The starting design is a nanobody of 120 residues, modelled against an HPt domain-containing protein from a Gammaproteobacteria bacterium. It sits against a mostly helical surface, which it touches with all three CDR loops. Every structure and binding effect described here is computed, and nothing has been measured.

Target sequence: MPDESDIQARLQALRTAYAEQLPDKLAEVARQWAGMQAQPWSPEQAAVLHRQLHTLAGSAPTFGFADIGRRARQAERLLKAWSNALHGPGEGEAAELNGHIQALCTGHGDLRA

Starting design: QVQLQESGGGLVQAGGSLRLSCAASGSIPGIFAMGWYRQAPGKQRELVAHSFSNGIIVYADSVKGRFTISRDNAKNTVYLQMNSLKPEDTAVYYCNAYILLPGLTLERYWGQGTQVTVSS

The two are predicted to dock like this:
């Protein structure tokens, strides 16, 4: 059986790898959302964004990025209301989602509701 | 247009110290992350340190305890204090930044690089 120090080294390597990939993952989220806003509403593109946000919400807290995880979950919840809709979000709903994605990408610490 | 300007590289004896600086200039609505990578001859570019806007800092294992990254948000500047330098730290050091542009485009930027040479 592997000893405790081997397990801890492997866990630290995973945390470091996650942190190195995180800016690119967030860049992908921003590109996906920007692309969606530049085109007619597409439930398929909304599903892509939903999966990206869902994955961040589930993984980021585990690797030390709890604020990003919380913001991703907030964005995910907003997007869920539109995932099967025949029409995209209204102007106010789109602005709210845009604010959460911007906060993810700038890391502003304004997490108070 | 966004530009990264590095300074502080040079030649130093083993055991010595250097402080690198990198300033981002231009229209900068927000900076997600700033940090440093390095590339030694014949090797791939590797992470040295990243400073995230939420306060999280990541270091490569090889520099932990010797290097310290810090930011001055008012100046859009990141610093790397390098102490206890070893010949193995010899490399070109590149500033890296992820900057949010208008239209929610998060773009990665690189500086031109600054040479750090650590002599025996």
């Amino acid at each position: 059986m592997p000893d405790e120090s081997d397990i801890q080294a492997r866990l630290q390597a995973l945390r470091t790898a996650y942190a190195e990939q995180l800016p690119d993952k967030l860049a992908e989220v921003a590109r996906q959302w920007a692309g969606m806003q530049a085109q007619p509403w597409s439930p398929e593109q909304a599903a892509v964004l939903h999966r990206q946000l869902h994955t961040l919400a589930g993984s980021a807290p585990t690797f030390g990025f709890a604020d990003i995880g919380r913001r991703a979950r907030q964005a995910e919840r907003l997007l869920k209301a539109w995932s099967n809709a025949l029409h995209g979000p209204g102007e106010g709903e789109a602005a709210e989602l845009n604010g959460h994605i911007q906060a993810l990408c700038t890391g502003h610490g304004d997490l108070r509701a | 247009q966004v530009q990264l300007q590095e300074s502080g590289g040079g030649l130093v004896q083993a055991g010595g110290s250097l402080r690198l600086s990198c300033a981002a200039s231009g229209s900068i609505p927000g900076i997600f992350a700033m940090g440093w990578y390095r590339q030694a001859p014949g090797k791939q570019r590797e992470l040295v340190a990243h400073s995230f806007s939420n306060g999280i800092i990541v270091y490569a294992d090889s520099v932990k305890g010797r290097f310290t990254i810090s930011r001055d948000n008012a100046k859009n500047t990141v610093y790397l204090q390098m102490n206890s330098l070893k010949p193995e730290d010899t490399a070109v050091y590149y500033c890296n930044a992820y900057i949010l542009l208008p239209g929610l485009t998060l773009e990665r930027y690189w500086g031109q690089g600054t040479q750090v040479t650590v002599s025996s």

Numbering is sequential along each chain and follows no antibody scheme. The binder's CDR1 places Phe32 against target Pro23, Leu26, Ile68, Cys105 and Thr106. CDR2 lies over target Thr16, Ala19, Phe65 and Gly107, while CDR3 reaches from target Pro23 and Asp24 across to Asn98, Ile101 and Gln102. Each mutant is made from, and compared with, the best design so far, called the template.

Binder Tyr98, in CDR3, rests on target Pro23 and hydrogen-bonds to Asp24. Is p.Tyr98Ile something I'd regret ordering? Probably, since predicted binding gets worse. The mutant has no reliable placement on the target, so its contacts are unknown. Isoleucine lacks both the flat ring and the hydroxyl, and either loss could matter.

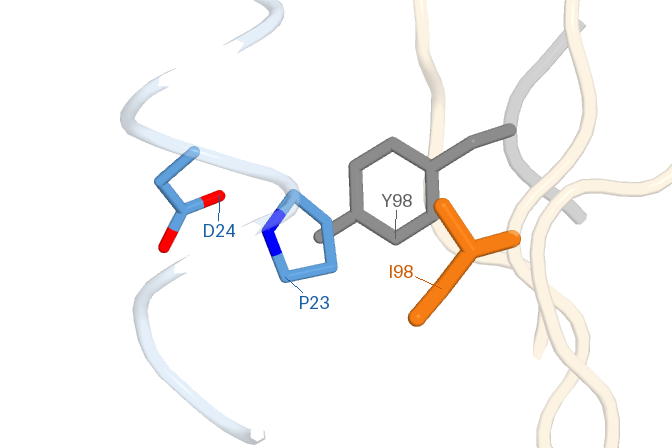
The p.Tyr98Ile site with target Pro23 and Asp24; close-ups show old side chains in gray, new ones in orange and target residues in blue. In every panel, a dashed line is a polar contact in that particular model; the text counts only contacts that most of the models share.

Is binding preserved in p.Tyr98Leu, which replaces the same tyrosine beside target Pro23 and Asp24? No, it is predicted to be reduced, and again the placement is uncertain. Leucine branches farther from the backbone than isoleucine, so the shared result suggests that hydrophobic bulk alone cannot stand in for tyrosine.

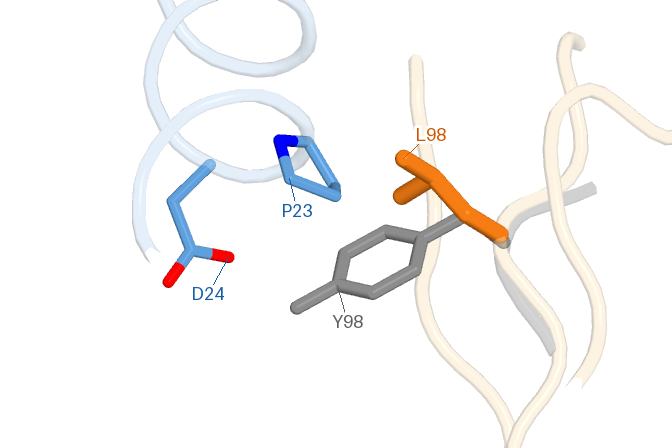
The p.Tyr98Leu mutant laid onto the template's pose, with target Pro23 and Asp24.

Binder Leu106, also in CDR3, lies against target Leu26, Ala27 and Cys105. Is binding preserved, improved or reduced following p.Leu106Gln? Reduced, by prediction, with no dependable bound arrangement. A polar amide probably suits this nonpolar patch poorly, since it would shed water without finding good hydrogen-bond partners.

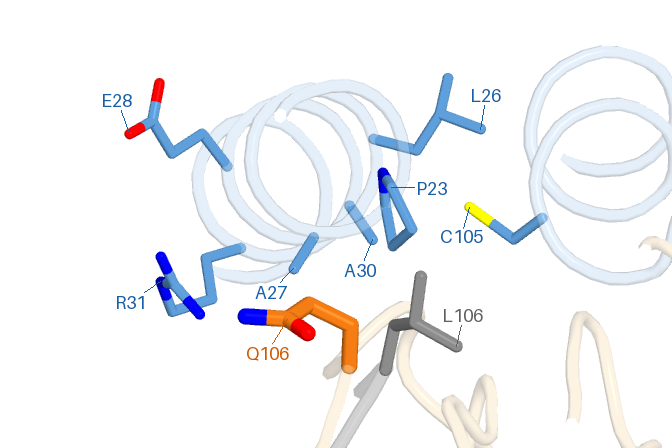
The p.Leu106Gln mutant laid onto the template's pose, near target Leu26, Ala27 and Cys105.

In the binder, Pro29 of CDR1 makes no lasting target contact, and Ile56 of CDR2 touches target Phe65. Would I regret ordering p.Pro29Leu + p.Ile56Met? No, predicted binding improves greatly, and this mutant becomes the template. Leu29 reaches target Gln102, and Met56 lies along target Arg15. Binder Phe32 trades target Cys105 and Thr106 for Leu22 and Phe65, and binder His50 hydrogen-bonds to target Glu20, which binder Leu47 no longer touches. Both new side chains may extend the interface through longer reach, but this mutant cannot divide the credit between them.

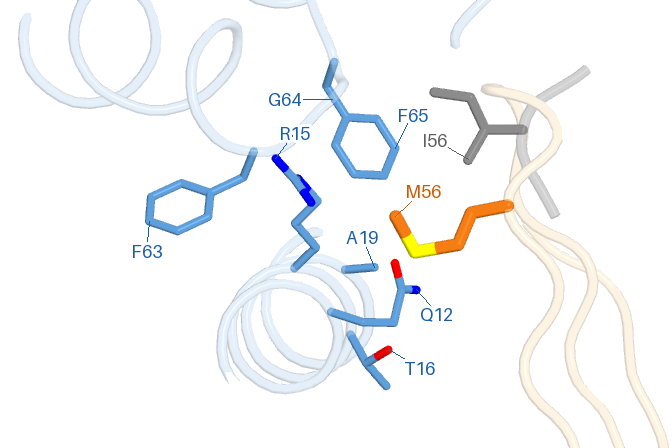
The p.Ile56Met replacement, with target Arg15, Thr16, Ala19 and Phe65.

Binder Asn54, in CDR2, touches target Phe65 and hydrogen-bonds to the backbone of Gly64. Does p.Asn54Tyr preserve binding? Predicted binding is preserved and improved, so Tyr54 joins the template. Its ring meets target Phe65, Asp67, Ile68 and Gly107, and it hydrogen-bonds to the backbone of Ala103 and Leu104. Tyrosine seems to fill the site while anchoring a polar tip at the far end. Nearby contacts shift too, and the bond from binder His50 to target Glu20 is lost.

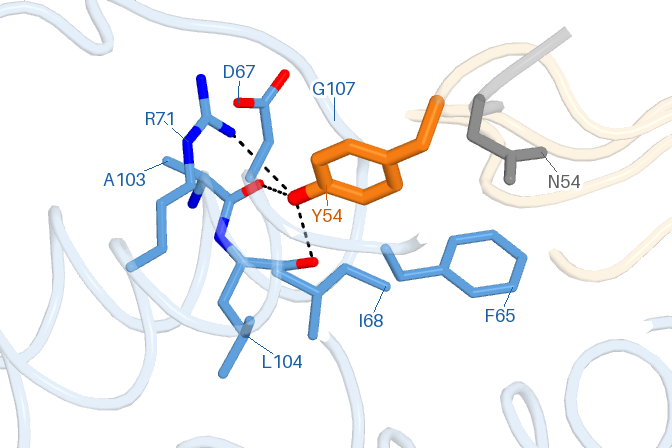
The p.Asn54Tyr replacement among target Phe65, Asp67, Ile68, Ala103, Leu104 and Gly107.

Binder Leu29 now leans on target Gln102. Is binding preserved, improved or reduced following p.Leu29Arg? It is predicted to be sharply reduced. Arg29 still touches Gln102, although binder Met56 loses target Arg15. The contacts hardly explain so large a drop; perhaps a flexible, charged side chain is a poor substitute for a compact hydrophobic one here.

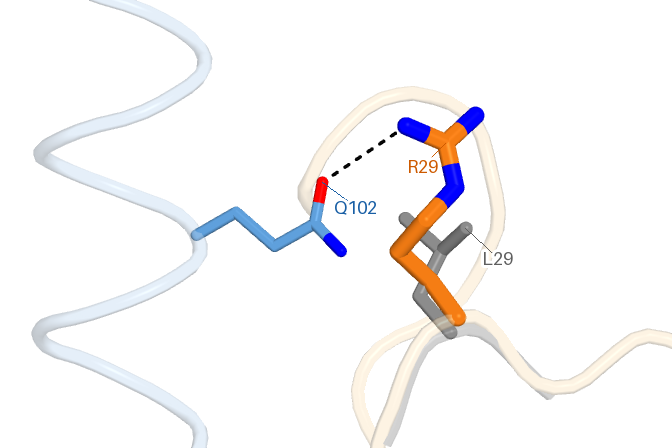
The p.Leu29Arg replacement beside target Gln102.

Binder Phe32 currently covers target Leu22, Pro23, Leu26 and Cys105, while binder Leu104, in CDR3, touches Gln102. Is p.Phe32Tyr + p.Leu104Gly an order I'd regret? Not really: predicted binding is about the same, and the template stays. Tyr32 keeps the same partners, whereas Gly104 only grazes target Ala30 and Ala34. Binder Tyr54 swaps target Phe65 for Arg71, and binder Leu29 and Leu100 lose Gln102 and Cys105, respectively. Both replacements may be tolerated, or their effects may cancel.

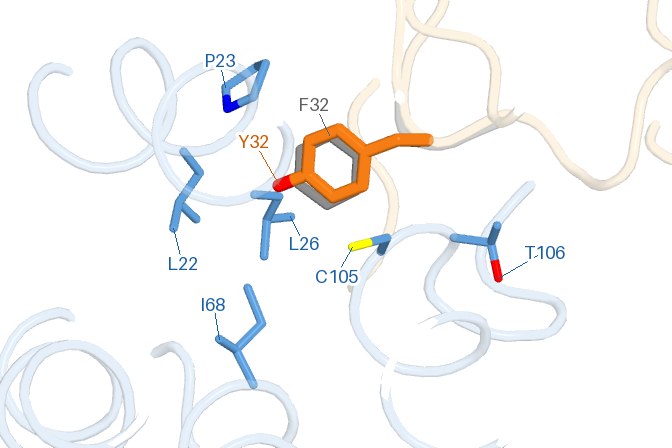
The p.Phe32Tyr replacement, with target Leu22, Pro23, Leu26 and Cys105.

Binder Gly30, in CDR1, just brushes target Thr106 and His108. Is binding preserved in the p.Gly30Leu mutant? No, the prediction is far worse, and no trustworthy complex emerges. There may be no room for leucine, or the loop may need a backbone shape that only glycine adopts easily.

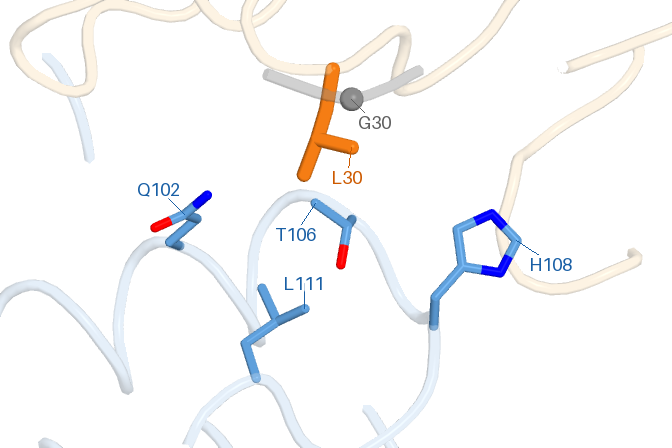
The p.Gly30Leu site, near target Gln102, Thr106, His108 and Leu111.

Binder Tyr54 sits among target Phe65, Asp67, Ile68 and Gly107, bonded to the backbone of Ala103 and Leu104. Does p.Tyr54Arg preserve, improve or reduce binding? It reduces predicted binding. Arg54 forms a salt bridge with target Asp67 but gives up the tyrosine's packing and backbone bonds. Binder Ser53 also loses its bond to the backbone of target Thr106, and binder Met56 leaves target Arg15. A charge pair apparently cannot repay those losses.

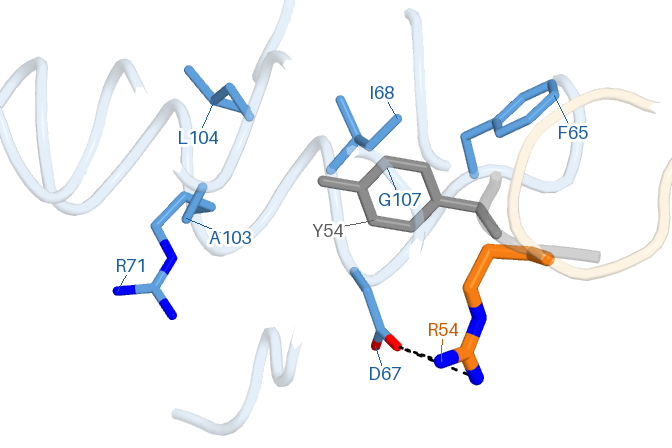
The p.Tyr54Arg replacement, with target Phe65, Asp67, Ile68 and Arg71.

Would I regret ordering p.Tyr54His, which replaces that same ring and its bonds to target Ala103 and Leu104? Probably, as modelled binding gets worse. His54 still touches target Asp67, Ile68 and Gly107, but misses Phe65 and both backbone bonds, and binder Leu29 slips off target Gln102. Taken with asparagine and arginine, this suggests that the site favors a large ring and a well-placed hydroxyl together.

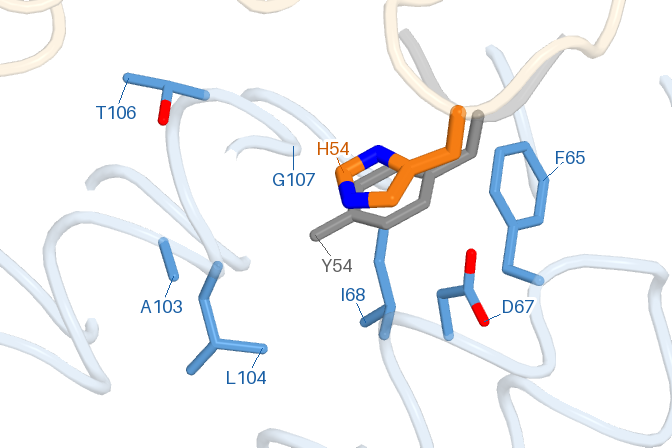
The p.Tyr54His replacement, with target Phe65, Asp67, Ile68 and Gly107.

Binder Gly103, in CDR3, makes only glancing contact with target Ala34. Is binding preserved in p.Gly103Pro? Yes, it is essentially preserved in the prediction, and the template is unchanged. Pro103 has no consistent partner, though neighboring binder Leu104 picks up target Ala30 and Ile101. This peripheral part of the loop seems to accept a stiffer backbone without profiting from it.

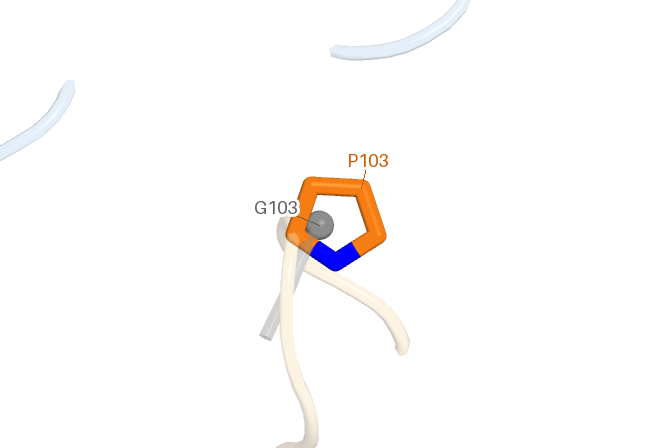
The p.Gly103Pro replacement, with no target residue close enough to be drawn.

In the binder's CDR3, Tyr98 rests on target Pro23, and Leu100 on Gln102, Cys105 and Thr106. Is binding preserved, improved or reduced following p.Tyr98Ser + p.Leu100Ile? Greatly reduced, by prediction, and the mutant cannot be placed with confidence. Losing the tyrosine ring is a plausible cause, given the earlier replacements there, but the effect of Ile100 cannot be separated out.

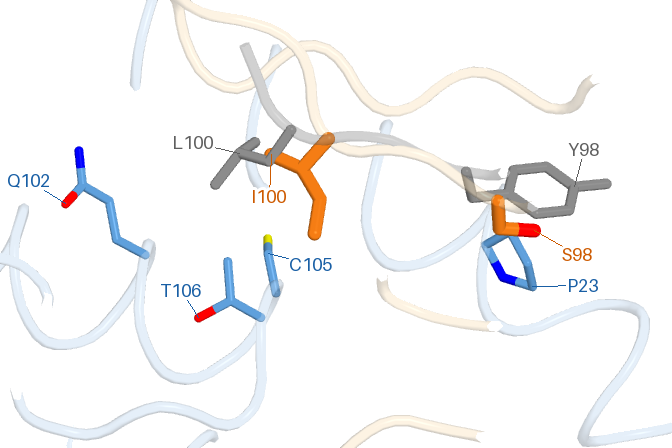
The p.Tyr98Ser + p.Leu100Ile sites, with target Pro23, Gln102, Cys105 and Thr106.

In the binder's CDR1, Gly30 skims target Thr106 and His108, and Phe32 covers Leu22, Pro23, Leu26 and Cys105. Is p.Gly30Leu + p.Phe32Leu something I'd regret ordering? Probably; predicted binding gets much worse, with no settled position on the target. Leu30 alone already does comparable damage, so this shows only that Leu32 fails to rescue it.

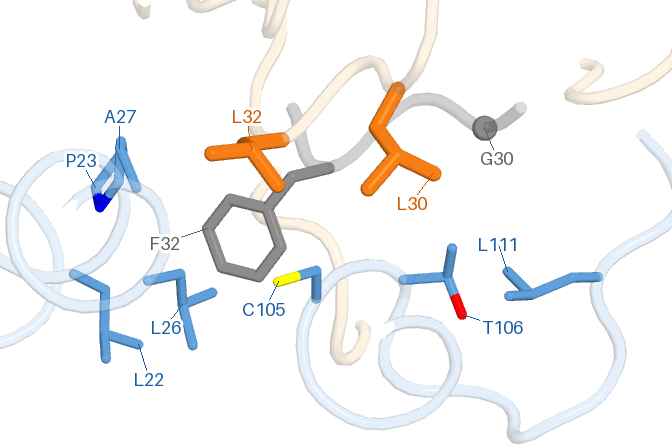
The p.Gly30Leu + p.Phe32Leu sites, near target Leu22, Pro23, Leu26, Cys105 and Thr106.

Binder Leu29 has target Gln102 as its partner. Is binding preserved when p.Leu29Pro restores the starting residue? No, predicted binding falls steeply. Pro29 holds no regular contact, and binder Tyr54 loses target Phe65, which binder Phe52 picks up. Because Met56 remains, this isolates leucine as an important contributor in the current template. Since arginine also touches Gln102 yet fares badly, leucine's shape, nonpolar character or effect on the loop probably counts for more than contact alone.

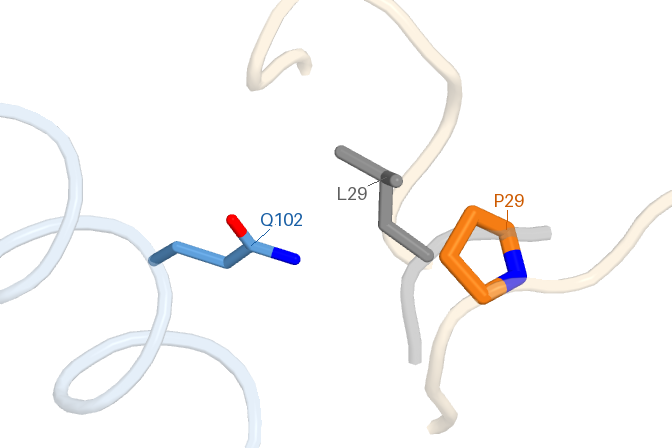
The p.Leu29Pro replacement, with target Gln102.

Binder Ala33, in CDR1, has no persistent contact with the target. Is binding preserved, improved or reduced following p.Ala33Val? Improved, according to the prediction, and the mutant becomes the template. Val33 reaches target Pro23, binder Phe32 regains target Ile68, and binder His50 and Phe52 engage target Glu20 through a hydrogen bond and packing, respectively. The extra methyl groups probably fill a small gap and help settle their neighbors.

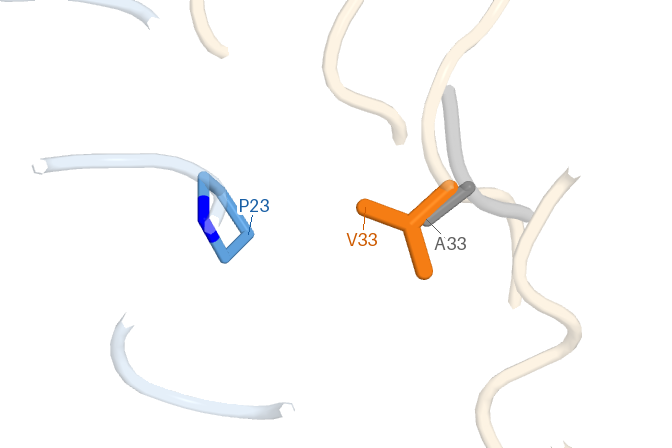
The p.Ala33Val replacement beside target Pro23.

In this template, binder Leu104 lies on target Asn98, Ile101 and Gln102. Would I regret ordering p.Leu104Ile? Not really; computed binding is about the same, and the template keeps leucine. Ile104 retains target Asn98 and Gln102 and exchanges Ile101 for Ala30. Like the earlier double mutant containing Gly104, this suggests a forgiving position.

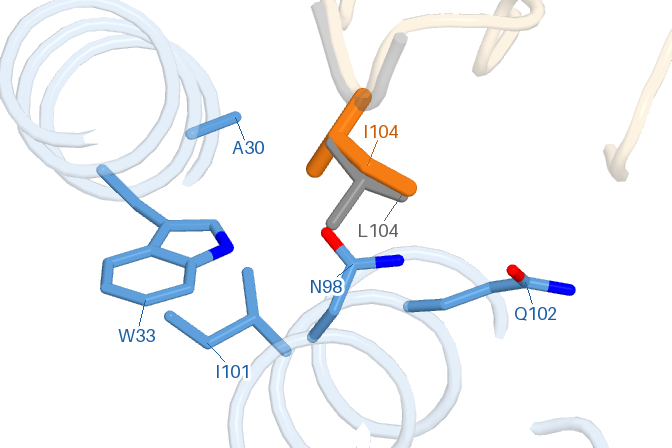
The p.Leu104Ile replacement, with target Ala30, Asn98, Ile101 and Gln102.

Binder Tyr98 lies on target Pro23 and hydrogen-bonds to Asp24, while binder Thr105, also in CDR3, has no stable partner. Is binding preserved in p.Tyr98Gly + p.Thr105Pro? No, it is predicted to be far weaker, and the bound arrangement is uncertain. Glycine removes the side chain entirely and proline may distort the loop, so either or both could be responsible.

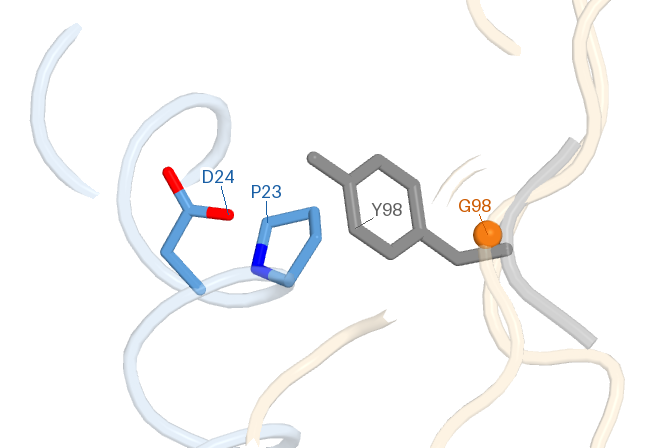
The p.Tyr98Gly replacement, with the mutant laid onto the template's pose near target Pro23 and Asp24.

The best design overall carries p.Pro29Leu + p.Ala33Val + p.Asn54Tyr + p.Ile56Met. It is predicted to bind far better than the starting design, and its interface is modelled with confidence.

Final design: QVQLQESGGGLVQAGGSLRLSCAASGSILGIFVMGWYRQAPGKQRELVAHSFSYGMIVYADSVKGRFTISRDNAKNTVYLQMNSLKPEDTAVYYCNAYILLPGLTLERYWGQGTQVTVSS

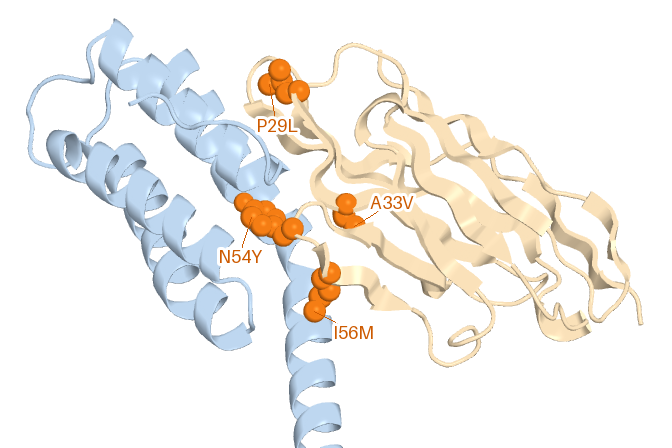
The final complex, with the target pale blue, the binder pale orange and side chains that differ from the start as orange spheres.

For this target, the predictions favor a largely hydrophobic, aromatic binder surface secured by hydrogen bonds. Around target Pro23, they favor binder Tyr98, which also bonds to Asp24, a small branched Val33, and a ring at position 32 covering target Leu22, Leu26 and Cys105. They favor binder Tyr54 between target Phe65, Ile68 and the backbone of Ala103 and Leu104, binder Leu29 against target Gln102, and binder Leu106 on target Leu26 and Ala27. Binder Met56 and Leu100 make contacts too, though neither is tested alone, and binder positions 103 and 104 appear flexible in what they accept. The predictions disfavor, in the binder, nonaromatic residues at 98, arginine or histidine at 54, arginine or proline at 29, glutamine at 106, and leucine in place of Gly30.